Biochemist: The target is a histidine-containing phosphotransfer protein from flowering plants (Mesangiospermae).

Target sequence: MDGIVQLQRQLVDYTASLFNEAFLDDQFNQLQQLQDESNPDFVVEVVTLFFEDAERLLNELTKALGQPSIDFKRVDAHVHQLKGSSSSIGAQRVHRVCISFRNSCEEQNVEGCLKNLQQVKHEYSLVKSKLETLFRMEQQILAAGGSVPR

Starting binder: SELEQKLITPKVLYNHAGNEVAGYKGDRAAGKAEAAKGGAKEKAEYRKYRRHNEARIAKFKKLMKKIERMIRVVIRAMKEEAAQ

Modelled complex:
């Protein structure tokens, strides 16, 4: 089997596993369909903005929940931003934790918010690692002279 | 219609990027007000934060312009279809 064809099959299978395991939802497919010759790095560009936003927001959430008195409206505003950012790229597990996190903020449930923060950090770490692997597999195909299957 | 479906994702992304720009502008204004109450260390922290914040605004604004072009292409196609 051609080495490039094997790499392409591995990418297709890996991508399918991300959907099957709910790391990604259909919004990610929609994002990929916007990428073309006029916008060849569109998916990486949007996902990189998500990584930068998520890391900033998780740091802000950690600081806000570490205060002696918790401003739940400020916490909720940060979670709302993270929820929107995760939704924009189809990061389904992160998005789902953000929904629970907002419920905890509305109830002013400190233990719930701390638990949700640890959960969203975990899910973000996972989807980031998986998306970075996806992009490395794409670069491997391009370096071998192949095209990324769509 | 099929053309209307093609607008869903670009509009979602456009709205998200716009919300990010508004959020960063609000954070910049609040940070400026808090830094004014502090000493030299707090003002230096705000200047570093502001540069990062402004770079983020610029990145999202560039993304929004790209998406506007995508939307205009679809809207033009819809107008041409409706004229038949």
């Amino acid at each position: 089997m051609d080495g490039i064809v094997q790499l392409q099959r591995q990418l297709v299978d890996y991508t399918a596993s991300l959907f099957n395991e709910a790391f990604l939802d259909d919004q990610f497919n929609q994002l990929q369909q916007l990428q073309d010759e006029s916008n060849p790095d569109f998916v990486v560009e949007v996902v990189t903005l998500f990584f930068e936003d998520a890391e900033r927001l998780l740091n802000e959430l950690t600081k806000a929940l570490g205060q002696p008195s918790i401003d739940f409206k400020r916490v909720d505003a940060h979670v709302h931003q993270l929820k929107g950012s995760s939704s924009s790229i189809g990061a389904q597990r992160v998005h789902r934790v953000c929904i629970s996190f907002r419920n905890s903020c509305e109830e002013q449930n400190v233990e719930g918010c701390l638990k949700n923060l640890q959960q969203v950090k975990h899910e973000y770490s996972l989807v980031k690692s998986k998306l970075e692997t996806l992009f490395r597999m794409e670069q491997q195909i391009l370096a071998a002279g192949g095209s990324v299957p769509r | 219609s099929e053309l209307e479906q093609k607008l869903i994702t670009p509009k979602v992304l456009y709205n998200h990027a716009g919300n990010e720009v508004a959020g960063y502008k609000g954070d910049r204004a609040a940070g400026k007000a808090e830094a004014a109450k502090g000493g030299a260390k707090e003002k230096a922290e705000y200047r570093k934060y502001r540069r990062h914040n402004e770079a983020r605004i610029a990145k999202f604004k560039k993304l929004m312009k790209k998406i506007e072009r995508m939307i205009r292409v679809v809207i033009r196609a819809m107008k041409e279809e409706a004229a038949q």

Structural biologist: All the structures and binding outcomes we discuss are computed predictions, and none is a measurement.

Biochemist: What does T9L/E20Q/I67L do to the starting binder, our initial template?

Structural biologist: It ranks worse. Binder L9 keeps target Q30 and adds L31 and L34, while L67 still meets target F42. Q20 replaces a repulsion from target D53 with hydrogen bonding to Q81. However, binder R56 loses its salt bridge to target D53. These contacts don't clearly explain the result, and no single change can be blamed.

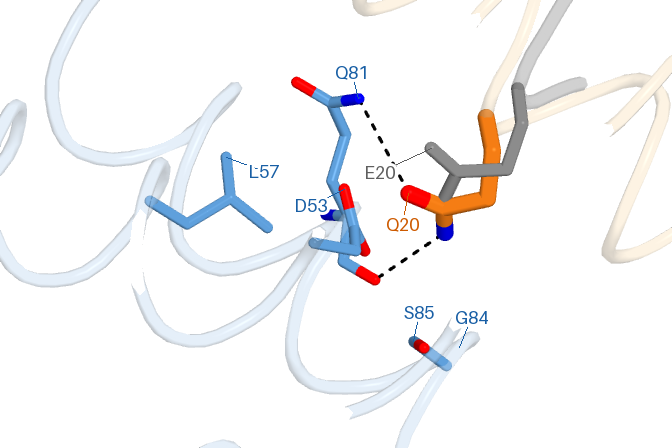
E20Q, with the old side chain gray, the new one orange, and target residues including D53 and Q81 blue. Throughout, dashed lines are the polar contacts of just the one model drawn; some don't hold up in repeat predictions, and the text doesn't count them.

Biochemist: What about L63A?

Structural biologist: It is predicted to be very damaging. Binder L63, on the second helix, rests against target F42 and V46. With alanine there is no reliable bound arrangement, probably because a methyl group cannot cover that hydrophobic patch.

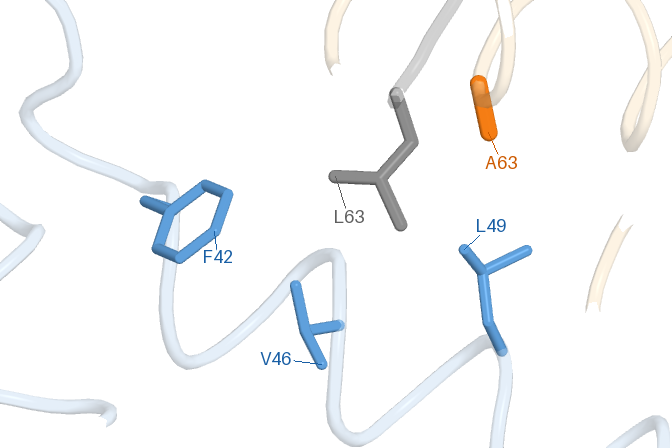
L63A beside target F42, V46 and L49.

Biochemist: How does E20R fare?

Structural biologist: It is expected to help, and becomes the template. On the first helix, glutamate puts a negative charge near target D53. Arginine instead forms a salt bridge there and a hydrogen bond to target Q81. Matching the charge seems to outweigh a new repulsion from target R56, and the loss of the salt bridges from the binder's own R56 to target E52 and D53.

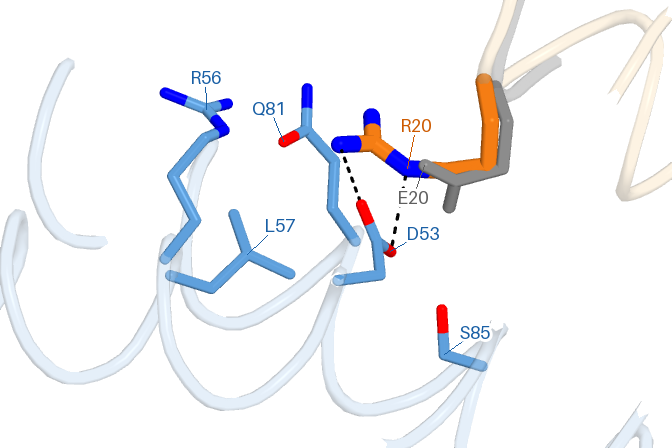
E20R with target D53, R56 and Q81.

Biochemist: And Y24D, a helical turn further along?

Structural biologist: It is predicted to be tolerated, with no gain, so the template stays. Tyrosine hydrogen-bonds to target D53 and R56, whereas aspartate only grazes that arginine. Those bonds apparently contribute little overall.

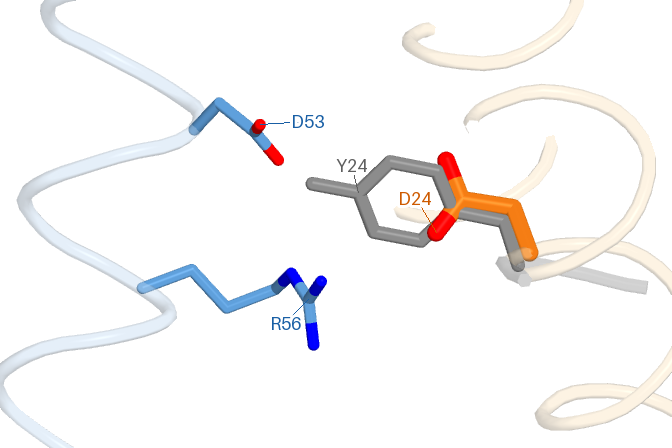
Y24D near target D53 and R56.

Biochemist: What happens with H16W?

Structural biologist: This change is predicted to stabilize the complex, and it joins E20R in the template. Histidine, on the first helix, lies against target G84, S85 and S88. Tryptophan keeps both serines, including the hydrogen bond to S85, and reaches target V46, L49 and F50. Its larger ring plausibly buries hydrophobic surface while still offering a hydrogen-bond donor.

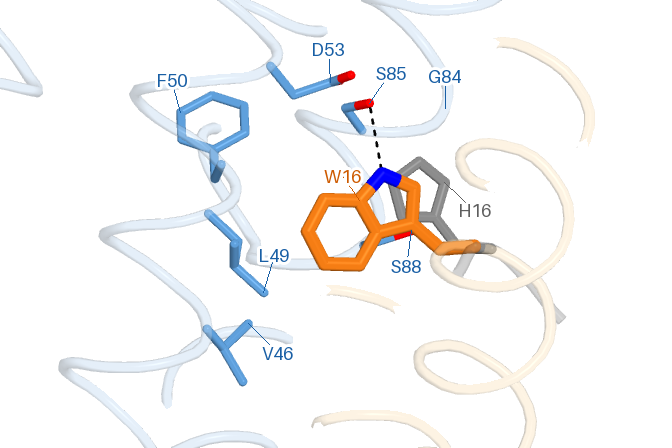
H16W among target V46, L49, F50, S85 and S88.

Biochemist: What is the effect of A40E?

Structural biologist: The variant ranks about the same and is not kept. Neither residue at this second-helix position makes lasting contact with the target.

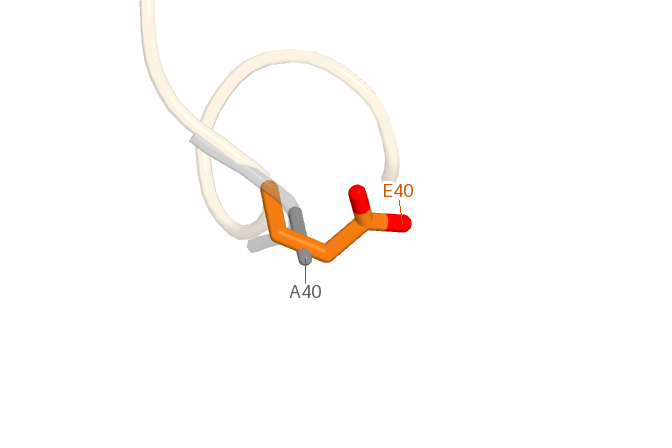
A40E, with no target residue close enough to draw.

Biochemist: How about F60L/L63I/M70R, all on the second helix?

Structural biologist: Together they are computed to be unfavorable. Binder L60 still meets target L49, while I63 keeps target F42 and V46 but exchanges L49 for E45. Position 70 leaves target N39 and F42 for L34 and a salt bridge to D36. Binder L13 also loses target F42. Poorer coverage of that aromatic ring may be the cost, though the changes can't be separated.

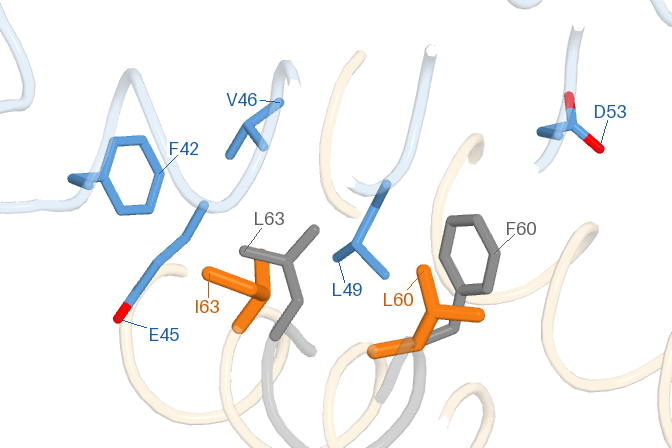
L63I and F60L with target F42, E45, V46 and L49.

Biochemist: And Y24F/R56H/I67P?

Structural biologist: That combination is expected to hurt. F24 lacks the hydroxyl that bonds to target D53. Binder H56 escapes the repulsion from target R56 but only brushes E52, and P67 loses isoleucine's contact with target F42. Proline also lacks the backbone NH that a helix uses, so it may distort the second helix, but this variant doesn't isolate its effect.

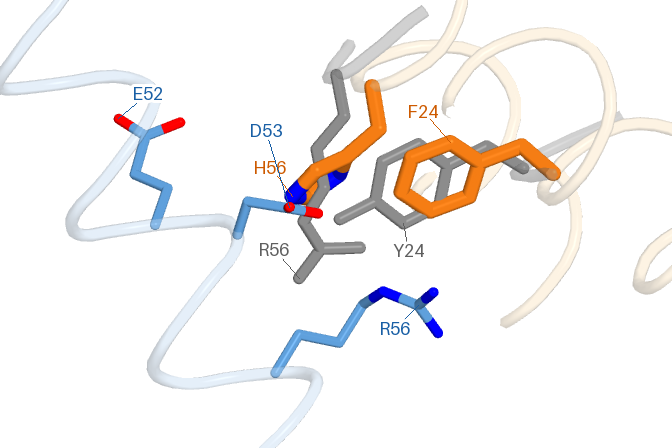
Y24F and R56H near target E52, D53 and R56.

Biochemist: What does A30H do?

Structural biologist: It is computed to be neutral, leaving the template as it is. Neither alanine nor histidine at this first-helix position engages the target steadily here.

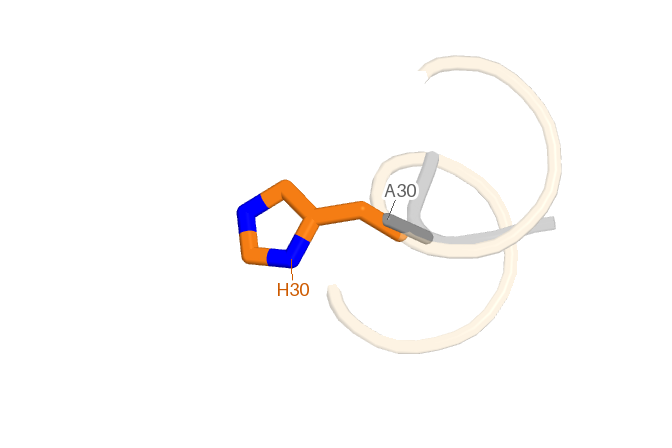
A30H, with no target residue near enough to show.

Biochemist: How does W16L compare with the template?

Structural biologist: It is predicted to destabilize the complex. Leucine only skims target G84, S85 and S88, giving up tryptophan's hydrogen bond and its reach to V46, L49 and F50. Binder R20 gains hydrogen bonding, apparently too little to compensate. Hydrophobic character alone seems insufficient at position 16.

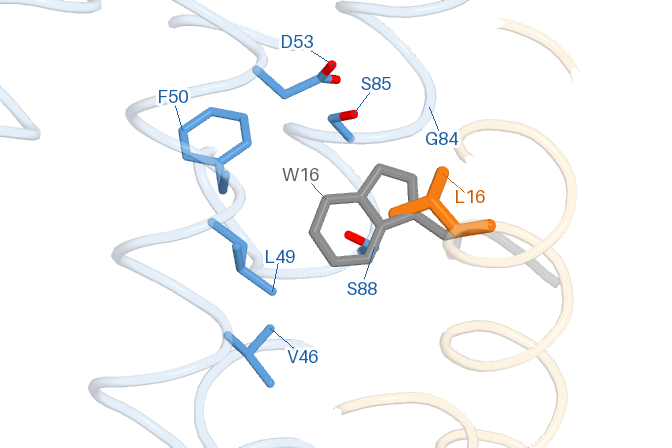
W16L among target V46, L49, F50, S85 and S88.

Biochemist: What about L13E?

Structural biologist: It is predicted to be tolerated, without displacing the template. Leucine, on the first helix, touches target F42 and S88. Glutamate loses F42 but keeps S88, meets target L31 and hydrogen-bonds to Q27. That polar partner may offset the lost hydrophobic contact.

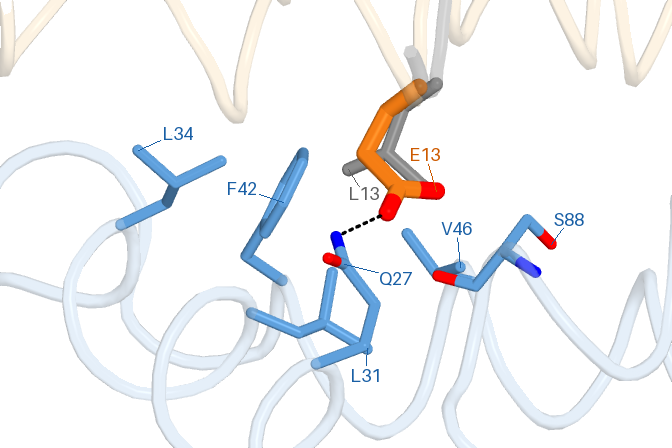
L13E with target Q27, L31, F42 and S88.

Biochemist: And W16I?

Structural biologist: It ranks far worse. Of tryptophan's target partners only S88 remains, so the hydrophobic patch and the S85 hydrogen bond are lost. Like leucine, isoleucine is probably too short. Its branching near the backbone may add to the penalty, but the contacts don't explain the larger drop.

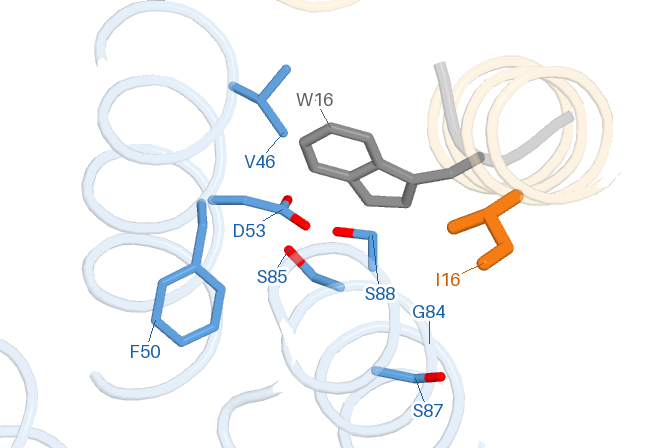
W16I among target V46, F50, S85 and S88.

Biochemist: What comes of R50K?

Structural biologist: It is expected to make little difference and is left out. This second-helix position keeps its positive charge and has no steady target partner either way.

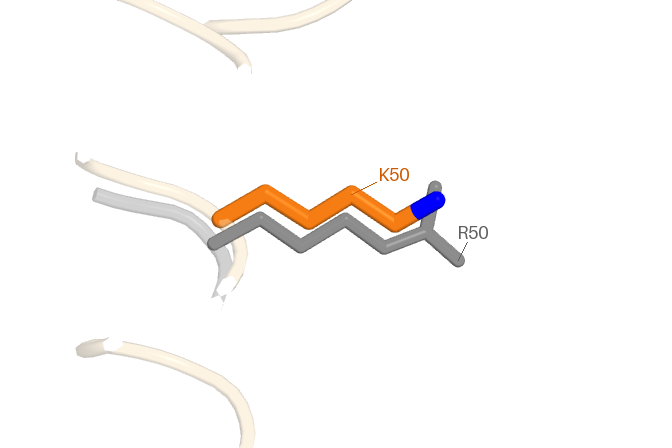
R50K, with no target residue within drawing range.

Biochemist: How does L13V fare?

Structural biologist: It ranks level with the template, so leucine stays. Valine contacts target V46 in place of F42 and S88, and binder K66 also loses F42. Position 13 seems able to trade one neighbor for another.

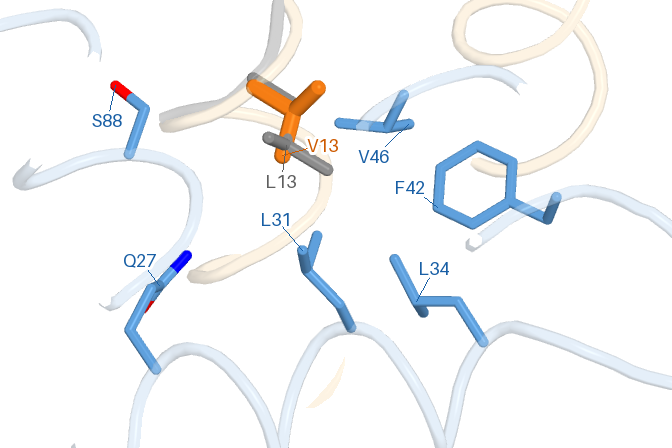
L13V beside target F42, V46 and S88.

Biochemist: What about P10L/R28I/A30H, on the first helix?

Structural biologist: The set is predicted to be advantageous and becomes the template. L10 touches target L34, as proline does, and position 28 still has no steady partner. H30 now lies against target R74. Binder Q5, K6 and R20 gain contacts with target Q30, L34 and L57, respectively, while L13 loses S88. Removing proline may regularize the helix and seat its beginning better. A30H alone is neutral, but no variant isolates the other changes, so the credit belongs to the combination.

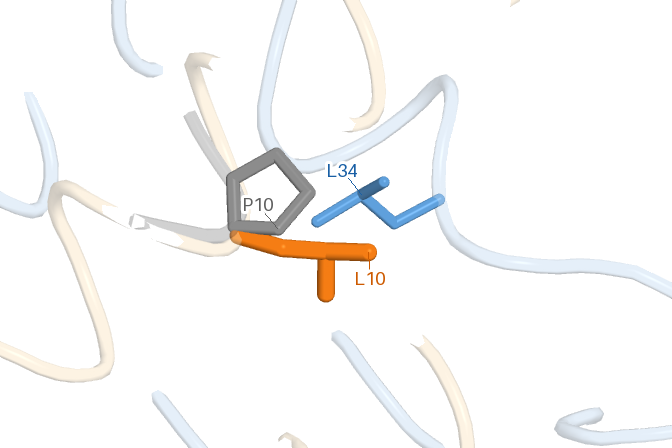
P10L against target L34.

Biochemist: And K59R?

Structural biologist: It is computed to be neutral and is not adopted. Both side chains reach from the second helix to lie along target L49 and form a salt bridge with E52, so either long, positive residue seems to serve.

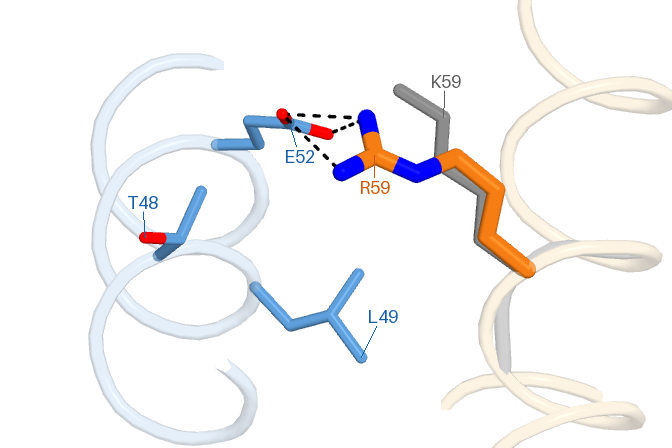
K59R near target T48, L49 and E52.

Biochemist: Which design is best overall?

Structural biologist: The one carrying P10L/H16W/E20R/R28I/A30H. It ranks far better than the start, and its interface is predicted with confidence.

Its sequence: SELEQKLITLKVLYNWAGNRVAGYKGDIAHGKAEAAKGGAKEKAEYRKYRRHNEARIAKFKKLMKKIERMIRVVIRAMKEEAAQ

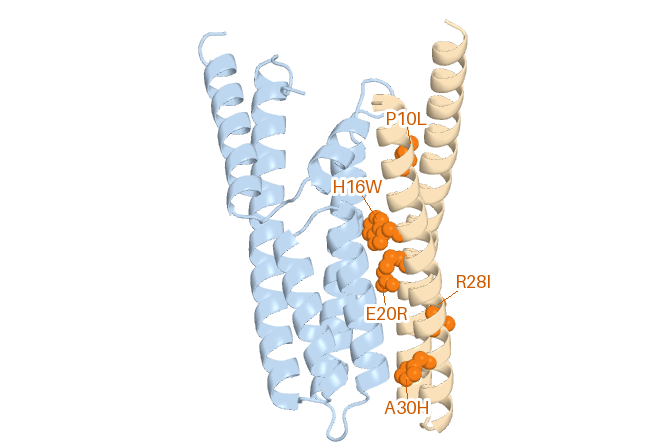
The whole final complex, with the target pale blue, the binder pale orange, and side chains that differ from the start as orange spheres.

Biochemist: So what does this target want from a binder?

Structural biologist: The predictions favor tryptophan at binder position 16, spanning target F50 and S85, and arginine at 20, pairing with target D53 and Q81. They also favor leucine at 63, which joins binder F60 and M70 in covering the hydrophobic surface around target F42 and L49. Binder L10, I28 and H30 are favored as a group. Lysine or arginine at 59 suits target E52, and binder positions 13, 24, 40 and 50 accept the substitutions tried.

They argue against glutamate facing target D53, smaller aliphatic residues at 16, and alanine at 63. Proline within the contacting helices and arginine at 70 also look best avoided, though that evidence comes only from combined changes.